Fitting a minibinder to an Arthrobacter DUF892 family protein

How does a small helical protein grip a surface that offers few charges to pair with? This site on the target, a DUF892 family protein from Arthrobacter, combines helices rich in alanine, glycine and serine with a stretch of larger, mostly hydrophobic side chains that runs into a loop. A binder has to follow both contours while paying for any polar group it takes out of water.

The target sequence is: MNESNIDGGTIDDNSLSAYLHSHLIAAAAGERLFEQAAKTWDGTPHGTTLSHLAAEVSADKAALHEFSDLMHLHMPAYKKPLSWISAQIGKLDPLNPLHSPDGATGQLALEGLISAVTGKSLLWKSLIILSRTDGRIDPDTVNRFLDRANEQIRELEALLLDTTPERLSTSDG

The starting binder, 78 residues long, is: SKVLSLMRILAKIFKQIAKRTSDPQMKKDLAEVFISVVRVFGATNSEIARLASEGQRRGESVETLIRKLEDLVERLSQ

Computed backbone of the complex, before any changes:
């Protein structure tokens, strides 16, 4: 019976809420990492790129929060601990590997930022799939967020590759 | 790799936060936050994803989770 066998299944709101909540937590952490990177690279030729990306990552977090509200999903009450944890991340600037743009440390830090955006892009891909069978999810909206994530990855990769000689090549040879 | 570089950053950050946290409830919250962050940012690596899911299932402490991540990253980096 086609009405009893729903193609693509029906979303389990509890599982979706847990998934979105994990991504909201990760988005808060990612926002802080990009802010630190923008600060570390401030005053360099590519610092404007990192400042722009930090602003976009913050906007992506806000968009995800709005999406969760629109879907009326129950979210666990982690806001107080998460705000406190985010503040602690900010206090670790001297010990944060993203604080130093030089050498292998800077190279690996930029690779880590690419990985963070890649992980977040999986949320948008998942929501595109779910939008095929759930009308609460606007596929045009989630496709635009995925496109933006892919552009962020491309911009980070360009920054990494354009600045690789500065970090890994001898300039005083 | 890119994901291992991020896991090293996360392990260092959460290790320092854990040292500042003595409240048992806050340590539990920190473990849950750590699991969520590792699950999302490590989603492309099956061993890292398994570490997060098993840690959640077992209710492991944040200190145990951080040590396991450090050991896994070291092994995967060789």
């Amino acid at each position: 019976m086609n009405e009893s066998n729903i193609d693509g299944g029906t979303i389990d709101d509890n599982s979706l809420s847990a998934y979105l909540h994990s991504h909201l937590i990760a988005a808060a952490a990612g926002e802080r990492l990009f802010e630190q990177a923008a600060k570390t690279w401030d005053g360099t030729p590519h610092g404007t790129t990192l400042s722009h990306l930090a602003a976009e990552v913050s906007a992506d977090k806000a968009a995800l929060h709005e999406f969760s509200d629109l879907m009326h999903l129950h979210m666990p009450a982690y806001k107080k601990p998460l705000s406190w944890i985010s503040a602690q991340i900010g206090k670790l600037d001297p010990l944060n590997p993203l604080h130093s743009p030089d050498g292998a440390t800077g190279q690996l830090a930029l690779e880590g930022l690419i990985s963070a955006v890649t992980g977040k892009s999986l949320l948008w891909k998942s929501l595109i799939i779910l939008s095929r069978t759930d009308g609460r999810i606007d596929p045009d909206t989630v496709n635009r967020f995925l496109d933006r994530a892919n552009e962020q990855i491309r911009e980070l990769e360009a920054l990494l590759l354009d600045t690789t000689p500065e970090r890994l090549s001898t300039s005083d040879g | 790799s890119k994901v291992l570089s991020l896991m090293r950053i996360l392990a260092k950050i959460f290790k320092q936060i854990a040292k500042r946290t003595s409240d048992p409830q806050m340590k539990k919250d920190l473990a849950e936050v750590f699991i969520s962050v590792v699950r999302v940012f490590g989603a492309t690596n099956s061993e890292i994803a398994r570490l997060a899911s098993e840690g959640q299932r077992r209710g492991e402490s944040v200190e145990t989770l951080i040590r396991k991540l450090e050991d896994l990253v070291e092994r995967l980096s060789q």

All structures and binding effects here are computed, and confirming them would take experiments. Each mutant is made from, and compared with, the best design so far, called the incumbent. Residues belong to the binder unless marked as the target's.

If you make F14→L in the binder's first helix, predicted binding goes down. F14 only grazes target I85, and the smaller leucine holds no steady contact. Q16 also loses target L95, and V37 loses target I25, so the ring may help to position other side chains.

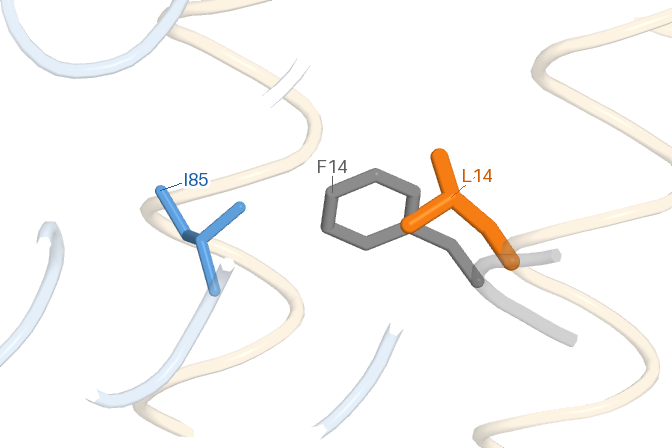
F14→L beside target I85, with the old side chain in gray, the new one in orange and the target in blue. Dashes in these pictures mark polar contacts in a single prediction; the text follows the consensus of the predictions, so the two can differ.

K2→P is predicted to be favorable. Lysine lies against target E111 and I114, whereas proline meets target E111 and S115. Proline is usually comfortable at the start of a helix, where its missing amide hydrogen is not needed, though the contacts offer no clear reason for a gain. This mutant becomes the incumbent.

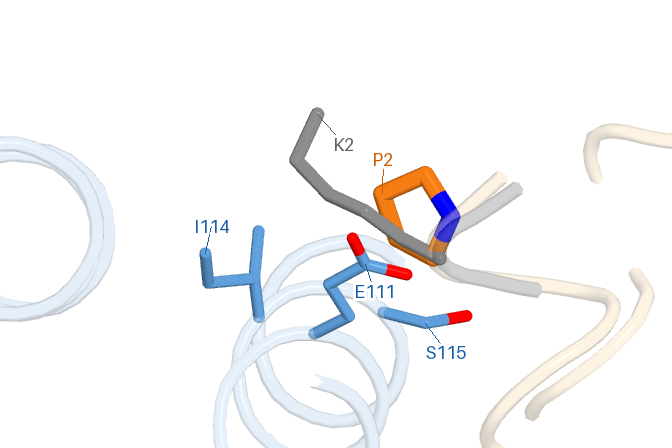
K2→P with target E111, I114 and S115.

Following I9→W, the modelled complex is less stable. Tryptophan keeps isoleucine's contact with target P97 and reaches target L33. In the second helix, V33 gains target L82 and R39 hydrogen-bonds to target S22, but V37 leaves target A29. The large ring may force a poorer overall fit.

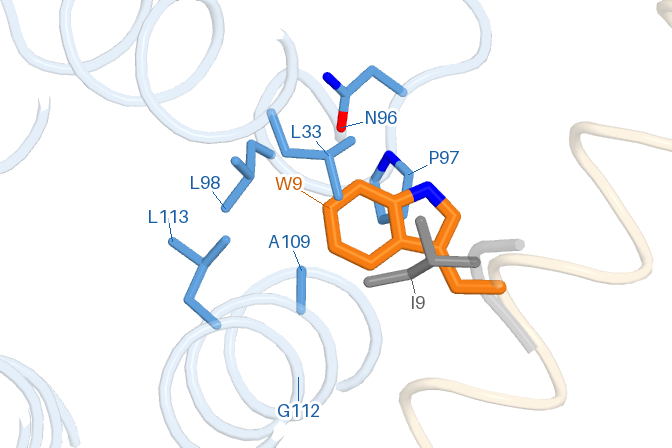
I9→W among target residues including L33, P97 and L98.

If you make I13→E, binding is expected to fall. Isoleucine rests on target I89 and L92, while glutamate touches target L92 and L95. Neighbors in the first helix also lose target W84 and P97. A carboxylate is costly to strip of water, and these leucines probably offer little in return.

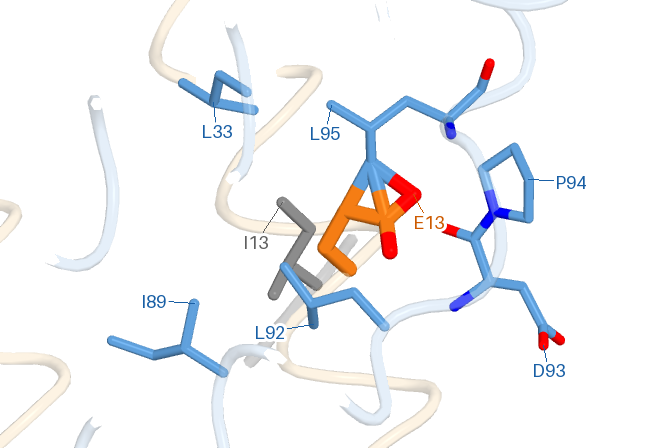
I13→E near target I89, L92 and L95.

I17→M is computed to be strongly unfavorable. Methionine trades isoleucine's contacts with target W84 and Q88 for target I85, while D29 loses target P81 and V37 loses target A29. Both side chains are hydrophobic, which suggests that the trouble lies in methionine's long, flexible shape.

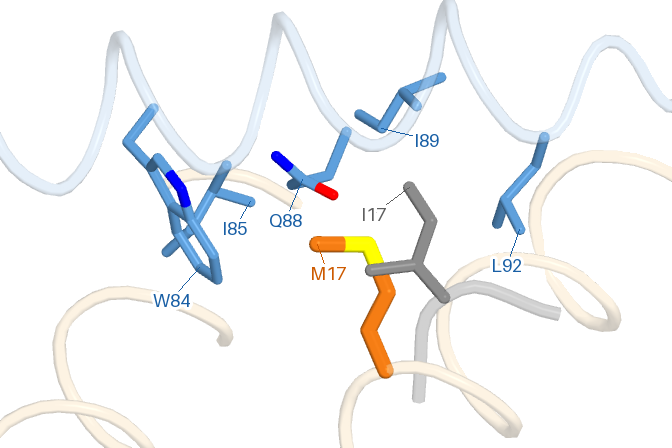
I17→M with target W84, I85, Q88, I89 and L92.

Following D29→E, L30→F and F41→A together, all in the second helix, the predicted complex is less stable. Positions 29 and 30 keep their respective partners, target P81 and I85. F41 covers target A26 and A116, whereas alanine merely brushes target S115, and V37 loses target A29. Removing the ring is a plausible cause, but the three changes cannot be judged separately.

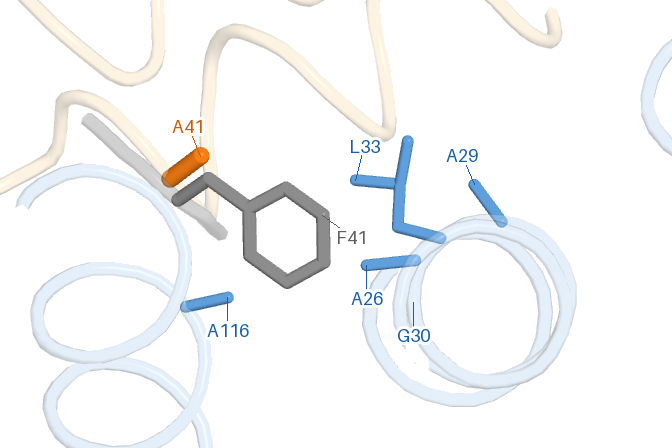
F41→A with target A26, A29, G30, L33 and A116.

If you make M26→K, predicted binding goes up. Methionine touches target P81 and W84, and lysine keeps only the tryptophan. Lysine can lay its carbon chain along a ring while leaving its charge in water, which may suit this spot, although the contacts alone do not explain the gain. K26 joins P2 in the incumbent.

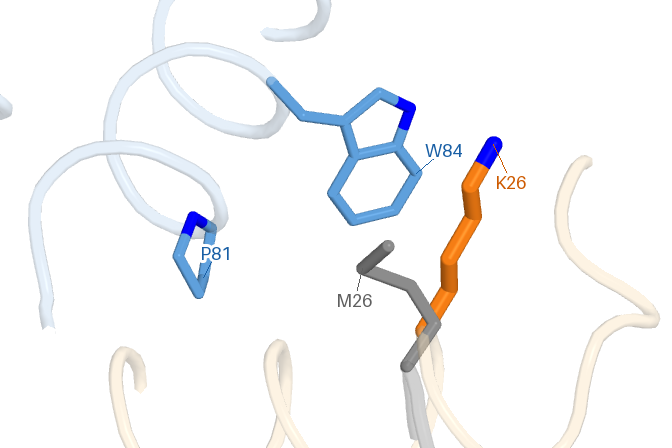
M26→K beside target P81 and W84.

S36→F has essentially no predicted effect. The ring keeps serine's partners, target S22 and I25, and adds target H21 and Y78. Elsewhere F14 gains target I85 and I13 loses target L92. Touching more of the target need not improve a design, and the incumbent keeps its serine.

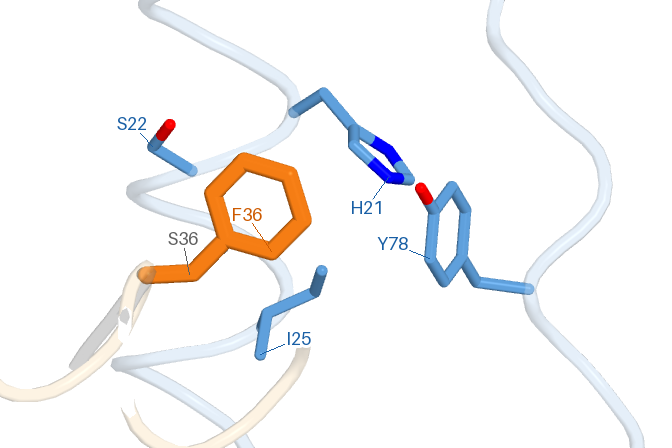
S36→F with target H21, S22, I25 and Y78.

Following I17→V, the modelled complex is about equally stable. In the current incumbent I17 touches target Q88, and valine meets target W84, Q88 and I89. Valine shares isoleucine's branching next to the backbone, which may be why it is tolerated where methionine is not. The change is not carried forward.

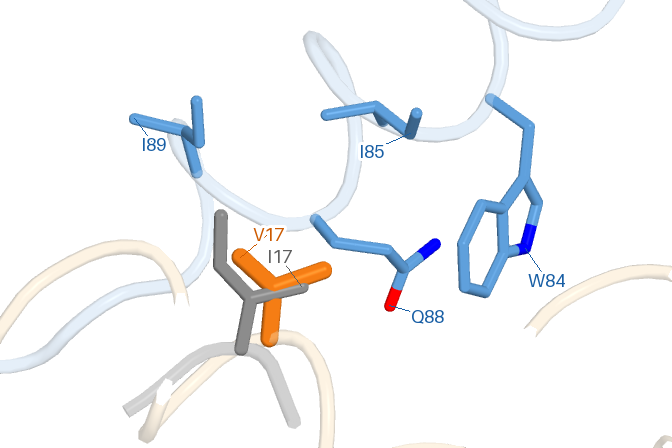
I17→V with target W84, I85, Q88 and I89.

If you make V3→L, computed binding goes down. Near the start of the first helix, valine and leucine alike make only glancing contact with target S115. The contacts do not explain this loss.

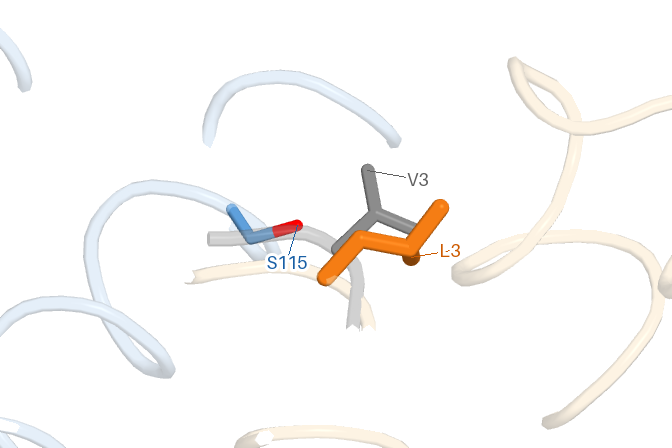
V3→L beside target S115.

S36→I is favorable in the prediction. Isoleucine meets the same target S22 and I25 as serine, and may provide a better nonpolar fit without phenylalanine's bulk. F14 gains target I85, while I13 loses target L92 and V33 loses target I25. The shifts at F14 and I13 also accompany S36→F, so they are unlikely to account for the gain alone. I36 enters the incumbent.

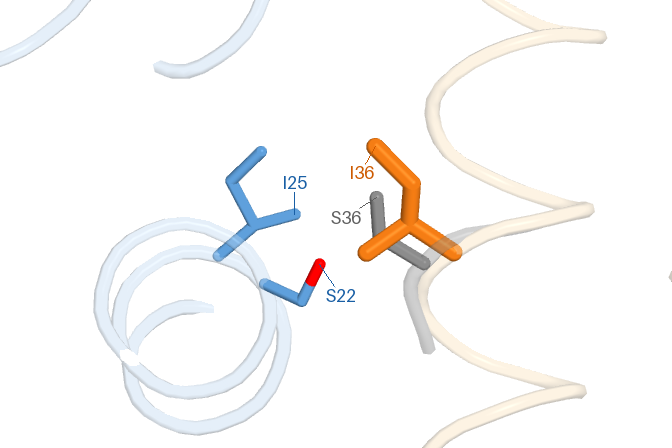
S36→I beside target S22 and I25.

Following P2→K, a return to the starting residue, the complex is predicted to be about as stable as before. Proline here touches target S115, and lysine recovers target E111 and I114. Proline's earlier advantage therefore seems to depend on the rest of the sequence. The incumbent retains P2.

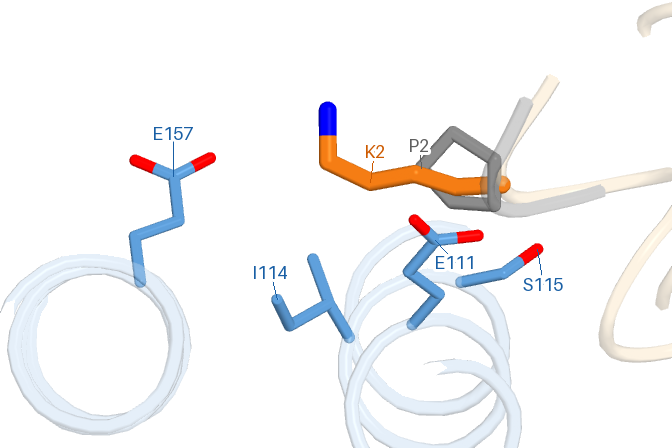
P2→K with target E111, I114, S115 and E157.

If you make L10→F, expected binding stays roughly level. Leucine hardly reaches target L33, whereas the ring settles against target A29 and L33. I13 regains target L92, but I9 loses target P97 and V37 loses target A29. Gains and losses may cancel, and L10 stays.

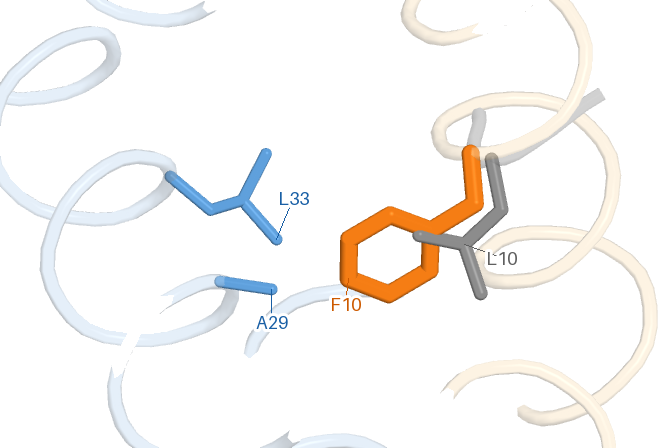
L10→F beside target A29 and L33.

I9→A is predicted to be strongly unfavorable. Alanine scarcely reaches target P97, on which isoleucine rests. Along the same helix, S5, F14 and I17 lose target E111, I85 and W84 respectively, although Q16 gains target L92. Taken with the tryptophan mutant, this suggests that position 9 needs a hydrophobic side chain of intermediate size.

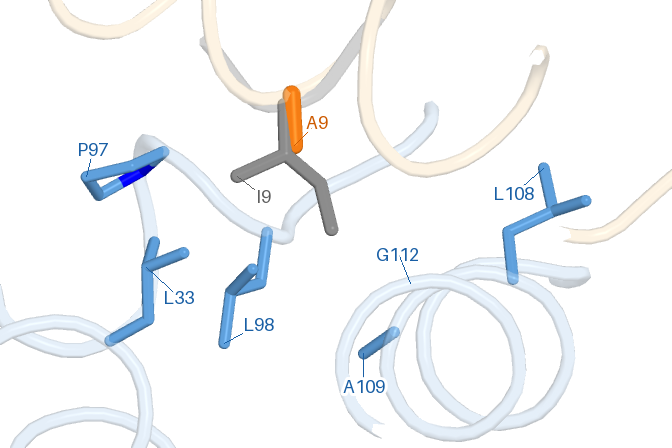
I9→A among target residues including P97, L98 and L108.

Following K26→R, the computed stability of the complex is about the same. Both long, positive side chains lie against target W84, consistent with their playing a similar role. R20 gains a hydrogen bond to the backbone of target Q88, while I17 loses target W84. The incumbent keeps lysine.

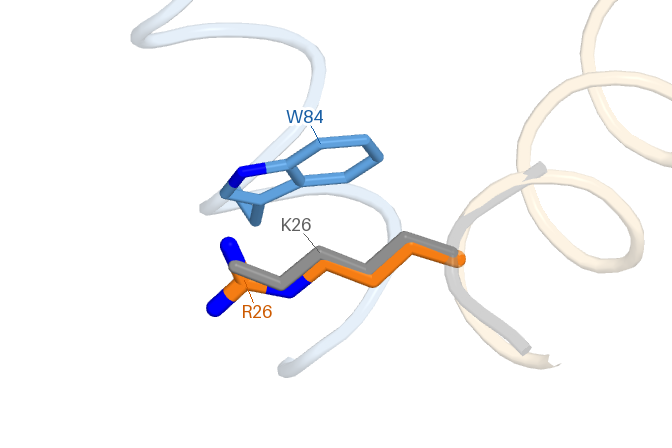
K26→R beside target W84.

If you make L6→Y, predicted binding drops sharply. Leucine fits against target G112, S115 and A116, small residues that let a helix approach closely. Tyrosine keeps these and, along with I13, reaches target L33, but F14 loses target I85 and V37 loses target A29. The longer ring with its polar hydroxyl probably disturbs the seating of both helices.

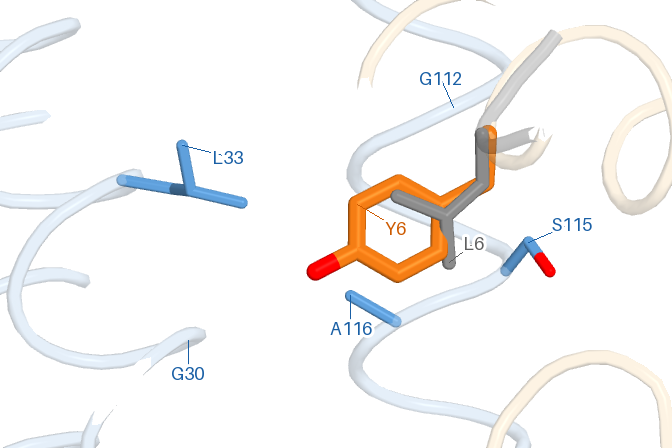
L6→Y with target G30, L33, G112, S115 and A116.

The combination of K12→V, I17→H and I36→S is computed to be favorable. Valine keeps lysine's contact with target P97 and adds target N96. Position 17 moves from target W84, Q88 and I89 to target K91 and L92, while position 36 still meets target S22 and I25. I13 exchanges target I89 for target L92, D93 and P94, as F14 loses target I85 and K26 loses target W84. The first helix appears to engage the target's loop region more fully, but no single change can take the credit. All three are carried forward.

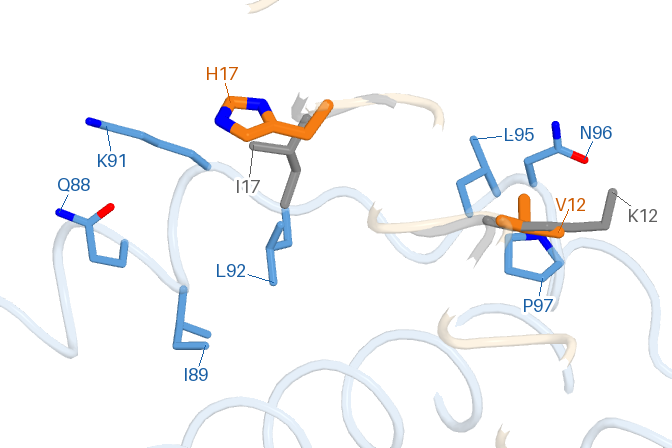
I17→H and K12→V among target residues including K91, L92, N96 and P97.

That mutant is the best design overall, and is predicted to bind far better than the start. It carries K2→P, K12→V, I17→H and M26→K, with position 36 back at its original serine.

Its sequence is: SPVLSLMRILAVIFKQHAKRTSDPQKKKDLAEVFISVVRVFGATNSEIARLASEGQRRGESVETLIRKLEDLVERLSQ

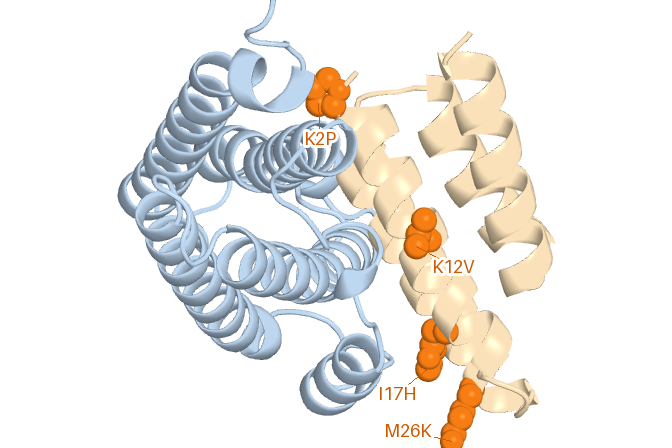
The whole final complex, with the target in pale blue, the binder in pale orange and the side chains that differ from the start as orange spheres.

The predictions favor a largely nonpolar face on two helices, with side chains sized to the surface beneath them. On the first helix, that means leucine at 6 against target G112, S115 and A116, a medium hydrophobic residue at 9 against target P97 and L98, isoleucine at 13 along target L92 to P97, and phenylalanine at 14. V12 and H17 flank these in the best combination. On the second helix, V33 meets target W84 and Q88, while V37, V40 and F41 cover the patch around target A26, A29 and A116. Polar links complete the modelled interface, though none is tested alone: S5 hydrogen-bonds to target E111, Q16 does so to target N96, and E32 forms a salt bridge with target K80.

Other preferences are softer. Lysine or arginine suits position 26, proline at 2 helps in one background, and isoleucine at 36 helps as a single change even though the best design has serine. The predictions argue against tyrosine at 6, either extreme of size at 9, a negative charge at 13, methionine at 17 and leucine at 3 or 14, and more tentatively against removing the ring at 41. They favor a close fit over extra reach, since none of the larger aromatic replacements improves predicted binding.